The target was ribosome modulation factor.

Target sequence: MPRQNGLGWDLESLSRAYRQGYAAGYIGMARDRCPYRGDVVVSAWEAGWEDGAITLAEAHKVERVRIA

Starting nanobody, numbered sequentially along the chain: QVQLVESGGGLVQAGGSLRLSCAASGSSFSTIVSGWYRQAPGKERELVAAILKTGKIDYADSVKGRFTISRDNAKNTVYLQMNSLKPEDTAVYYCNFELPLDIGGRVGFSSYWGKGTPVTVSS

All structures and mutational effects described here were computed, and none was measured experimentally.

The first variant changed Y to S at position 59 in CDR2, and predicted affinity was essentially unchanged. Binder Y59 had made no consistent contact with the target, so there may have been little to lose, although the serine variant could not be placed reliably. The starting design was retained.

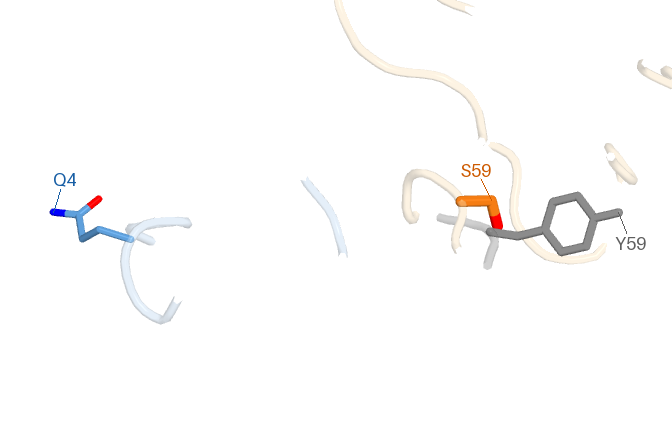
Y to S at position 59 near target Q4, with the old side chain in gray, the new one in orange and the target in blue. Here and below, any dashes link polar atoms that lie close in one sampled model; the description keeps to bonds found in a majority of the models.

Mutating D to V at position 58 in CDR2 lowered predicted affinity. Binder D58 had rested against target V40. Valine might seem a natural partner for that nonpolar side chain, but the variant had no well-defined binding mode and was dropped.

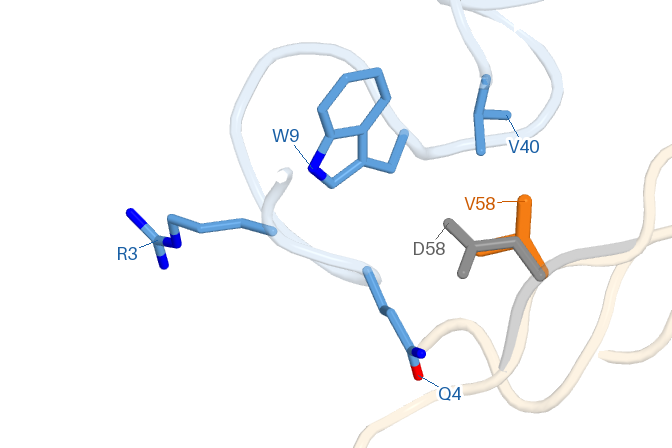
D to V at position 58, overlaid on the earlier pose, with target R3, Q4, W9 and V40.

A change from K to I at position 56 in CDR2 was predicted to weaken binding. Binder K56 had lain against target D39 and S43, forming a salt bridge with D39. Isoleucine cannot supply that charge pairing, a plausible cause of the decline, though its own contacts were uncertain. Lysine was kept.

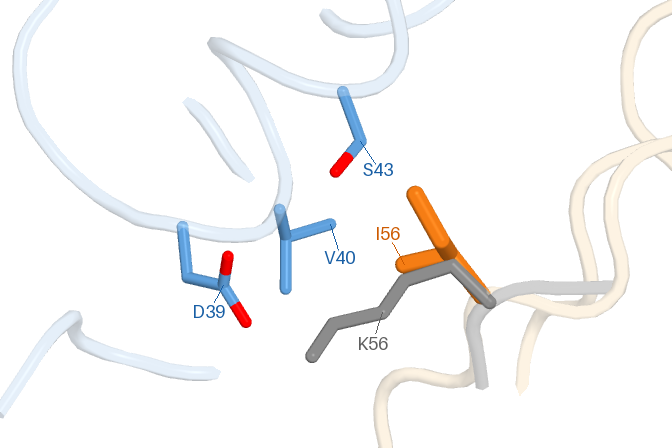
K to I at position 56, overlaid on the earlier pose, with target D39, V40 and S43.

The next variant combined D to L at position 58 with R to S at position 106 in CDR3, and predicted affinity decreased. Leucine replaced the aspartate beside target V40, whereas binder R106 had lacked a stable partner. No reliable complex emerged, and the effects of the two mutations could not be separated. Neither was carried forward.

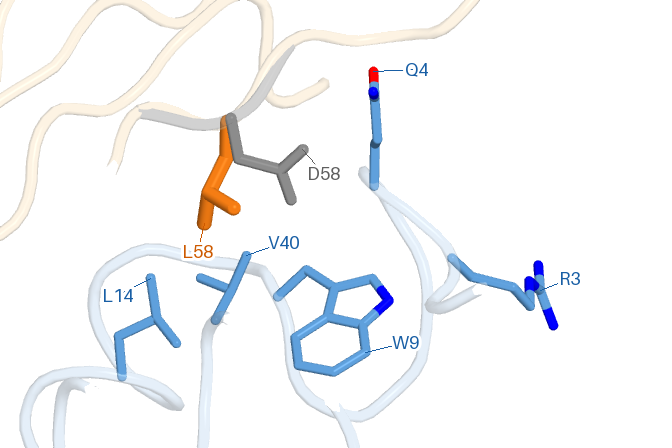
D to L at position 58, overlaid on the earlier pose, with target residues including W9, L14 and V40.

Predicted affinity was also lower with D to N at position 58 alone, so the starting design remained the best design so far. Asparagine is close in size to the aspartate that touched target V40, but is neutral. Together with the valine result, this suggested that the carboxylate mattered. The contacts did not show why, since binder D58 had no salt bridge and the variant's placement was uncertain.

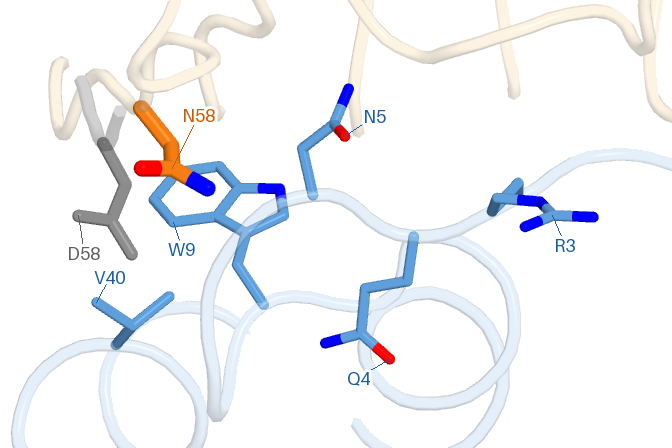
D to N at position 58, with target R3, Q4, N5, W9 and V40.

Pairing G to N at position 35 in CDR1 with E to K at position 98 in CDR3 was expected to reduce affinity. Binder G35 had only grazed target L11, while binder E98 had contacted both L11 and S15 on that helix. Added polar bulk beside the leucine or the charge reversal could have been responsible, but no dependable structure was obtained. The pair was discarded.

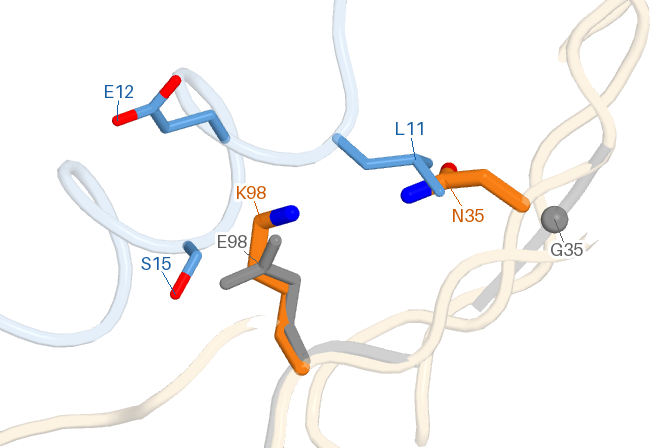
G to N at position 35 and E to K at position 98, overlaid on the earlier pose, with target L11, E12 and S15.

When I to T at position 57 in CDR2 was combined with F to Y at position 109 in CDR3, predicted affinity increased greatly. Binder I57 had made no persistent contact, and T57 lightly touched target V40. Binder F109 had lain against target Y18 and R19, whereas Y109 kept only R19. Elsewhere, binder T54 gained a hydrogen bond to target S43, and binder V107 met target R19. The two more polar side chains may have helped the loops settle against the target helices, though neither could be credited individually. This became the best design so far.

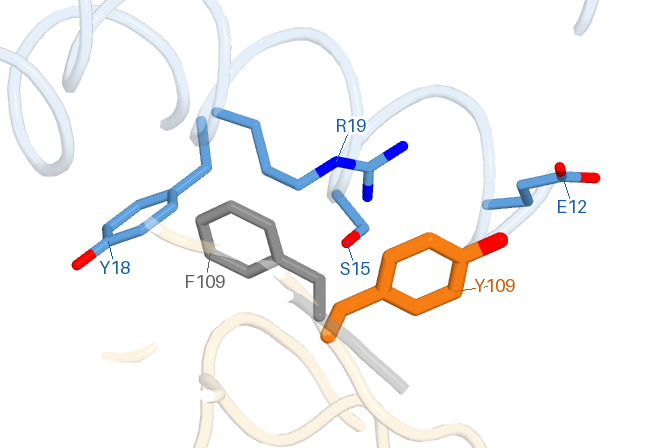
F to Y at position 109, with target E12, S15, Y18 and R19.

On that background, K to R at position 53 in CDR2 together with N to Y at position 96 in CDR3 was predicted to diminish binding sharply. Binder K53 had touched target A47 and formed a salt bridge with target D51, while binder N96 had adjoined target L11. Arginine preserves the charge but alters its geometry, and tyrosine could have crowded the leucine. With no trustworthy pose, either explanation remained possible. Both mutations were dropped.

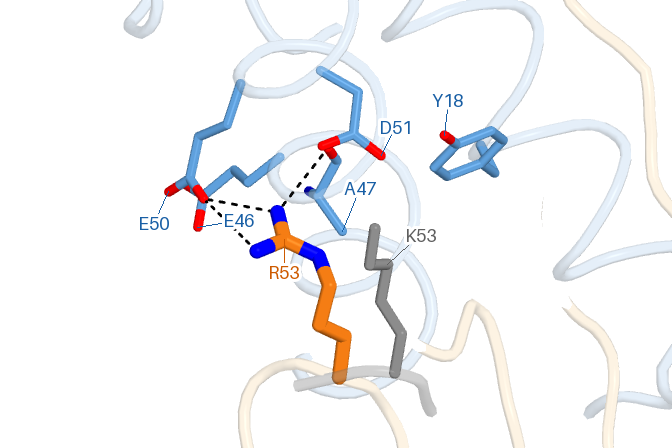
K to R at position 53, with target Y18, E46, A47, E50 and D51.

Changing E to Q at position 98 was predicted to strengthen binding. In the best design so far, binder E98 had contacted only target S15. Q98 lay against both target L11 and S15 and hydrogen-bonded to the serine. A neutral amide probably suited the edge of this hydrophobic patch better than a carboxylate did. Target N5 also gained hydrogen bonds to the backbone of binder L47 and D61 and a contact with binder A60, although binder Y109 lost its contact with target R19. The mutation was carried forward.

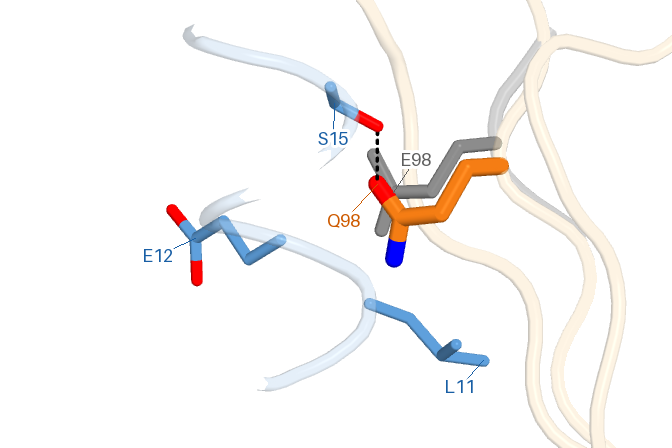
E to Q at position 98, with target L11, E12 and S15.

The mutation S to A at position 34 in CDR1 left predicted affinity about the same. Both residues only brushed target L11, suggesting that the hydroxyl contributed little. A contact between binder K53 and target A47 appeared without evident benefit, and serine was retained.

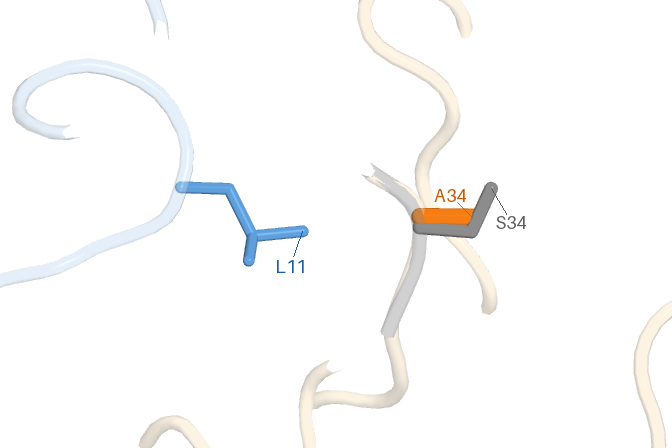
S to A at position 34, with target L11.

A variant carrying G to D at position 35 and D to N at position 58 had much lower predicted affinity. Binder G35 had been in marginal contact with target L11, and binder D58 by then lay against target L7, W9 and V40. The new contacts could not be established. A charge beside the leucine was plausibly costly, but asparagine at position 58 had already been unfavorable alone in the starting design, so both may have contributed. Neither was kept.

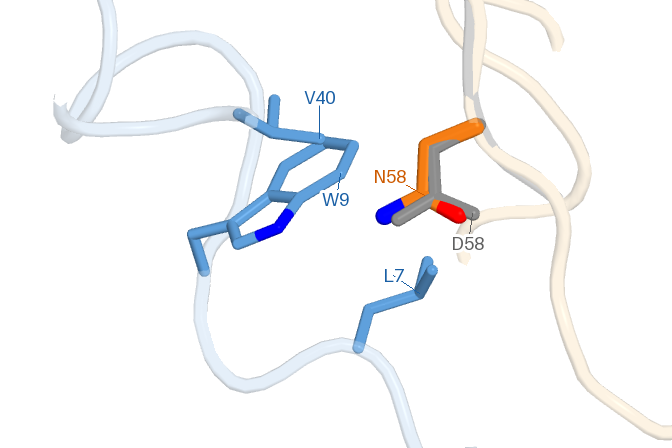
D to N at position 58, overlaid on the earlier pose, with target L7, W9 and V40.

Mutating P to R at position 100 in CDR3 was expected to enhance affinity. The proline had had no regular target partner. Arginine lay along target Y18 and Y22, hydrogen-bonded to Y18 and formed a salt bridge with target D51. Its long chain and flat, positive guanidinium group appeared well suited to aromatic rings beside an acid. Binder Y109 also regained contact with target Y18 and R19. These gains apparently outweighed the loss of the hydrogen bond from binder Q98 to target S15 and of the contacts from binder I32 and V107 to target S15 and Y18, respectively. The variant became the best design so far.

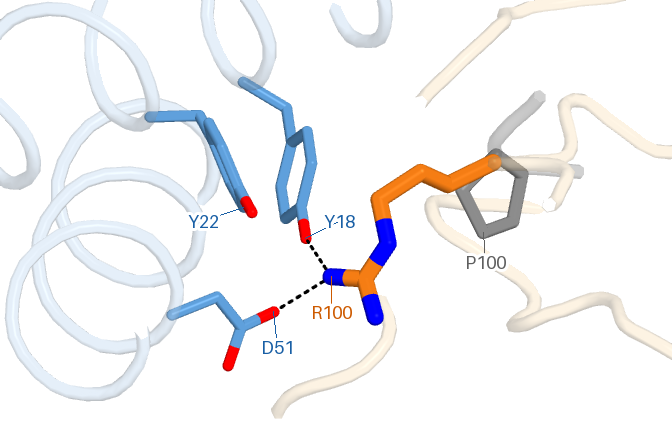
P to R at position 100, with target Y18, Y22 and D51.

With D to L at position 58 and Y to D at position 109, predicted affinity decreased substantially. Binder L58 kept the aspartate's contacts with target W9 and V40 but lost L7. Binder D109 stayed against target R19 and formed a salt bridge with it, but gave up target Y18. Binder I32 recovered target S15, while binder L47 lost its backbone hydrogen bond to target N5 and its contact with target D10. The new charge pair evidently did not make up for the combined losses, and the variant was set aside.

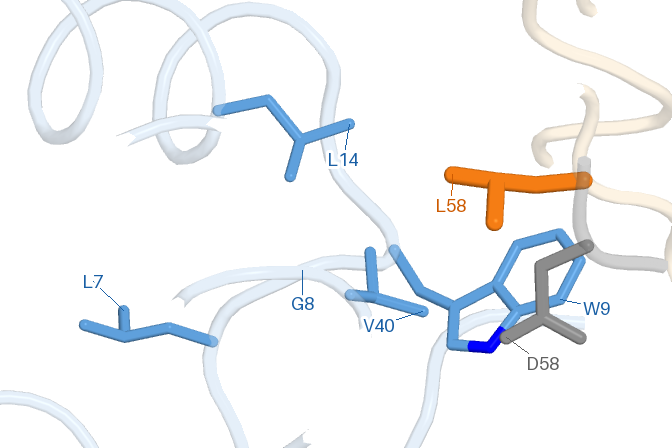
D to L at position 58, with target L7, G8, W9, L14 and V40.

S to A at position 34 was then tested on the background containing R100, with no appreciable change in predicted affinity. Contact with target L11 was again minimal for either residue. Binder L52 and K53 picked up contacts with target L14 and A47, respectively, but these brought no clear advantage, and the mutation was not adopted.

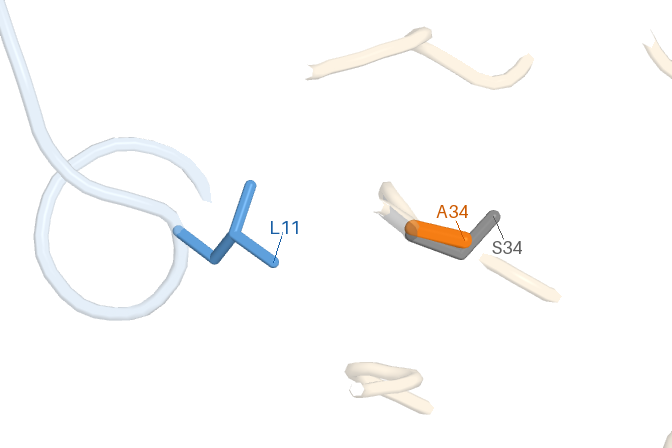
S to A at position 34, shown beside target L11.

Changing V to P at position 107 in CDR3 was predicted to leave binding much as it was. Proline rested against target Y22 just as valine had, and binder I32 regained target S15. Either compact nonpolar residue seemed adequate beside the tyrosine ring. Valine stayed in place.

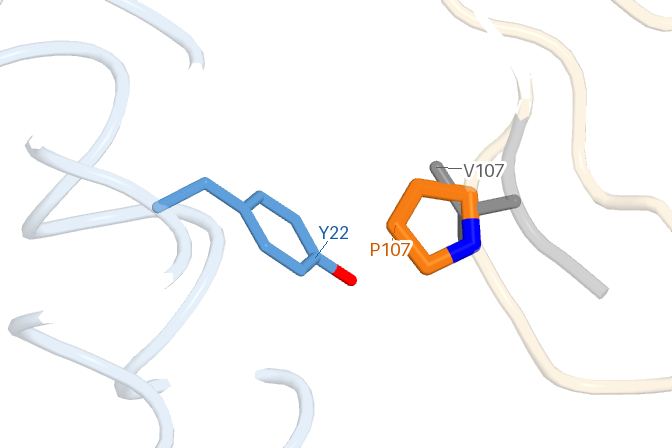
V to P at position 107, with target Y22.

After a change from G to I at position 108 in CDR3, predicted affinity held roughly steady. Neither residue engaged the target consistently. Binder R100 gained a hydrogen bond to target Y22, and binder I32 met target S15. Meanwhile, target N5 lost its hydrogen bond to binder L47 and its contact with binder A60, and target W9 parted from binder A50. These indirect shifts may have offset one another, and glycine was retained.

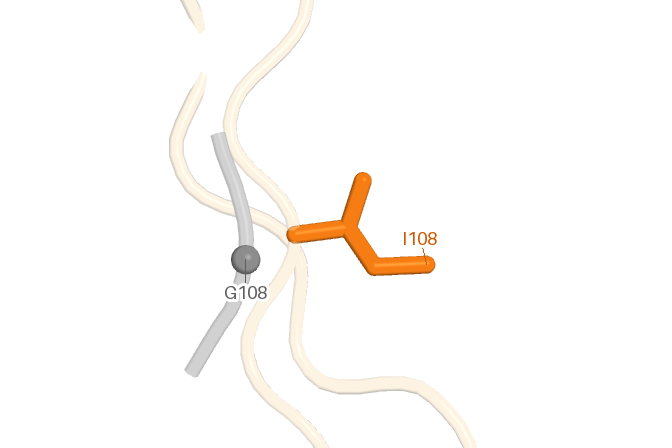
G to I at position 108, with no target residue near enough to be drawn.

The best design overall carried I to T at position 57, E to Q at position 98, P to R at position 100 and F to Y at position 109. Its predicted affinity was far higher than that of the starting nanobody, and its interface was modelled with moderate confidence.

Final sequence: QVQLVESGGGLVQAGGSLRLSCAASGSSFSTIVSGWYRQAPGKERELVAAILKTGKTDYADSVKGRFTISRDNAKNTVYLQMNSLKPEDTAVYYCNFQLRLDIGGRVGYSSYWGKGTPVTVSS

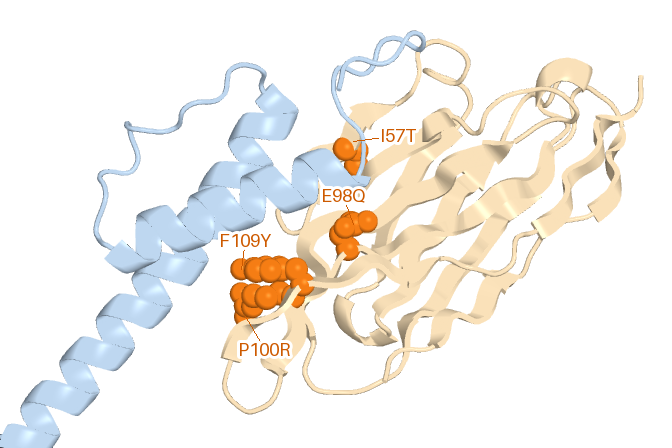
The final complex, with the target in pale blue, the binder in pale orange and the side chains that differ from the start as orange spheres.

Taken together, the predictions favored a binder that surrounded target L11 with V33, Y37, L47, N96 and Q98. At position 98, between target L11 and S15, a neutral amide was preferred to an acid. The aromatic and acidic patch formed by target Y18, Y22 and D51 favored arginine at binder position 100. Nearby, binder Y109 covered target Y18 and R19, although its benefit was seen only together with T57, and either valine or proline served at position 107. In CDR2, the favored design paired binder K53 and K56 with target D51 and D39, respectively, placed binder L52 and T54 against the helix around target S43, and kept binder D58 beside target L7, W9 and V40.

The predictions argued against exchanging the positive charge at binder position 56 for a hydrophobic side chain, and against replacing D58, since every variant lacking it had lower predicted affinity. Larger or charged residues near target L11 (N or D at binder position 35, Y at 96 and K at 98) also appeared only in disfavored variants, as did R at 53 and D at 109, though each was tested alongside another mutation. The mutations tried at binder positions 34, 59 and 108, which had little or no direct contact with the target, made little predicted difference.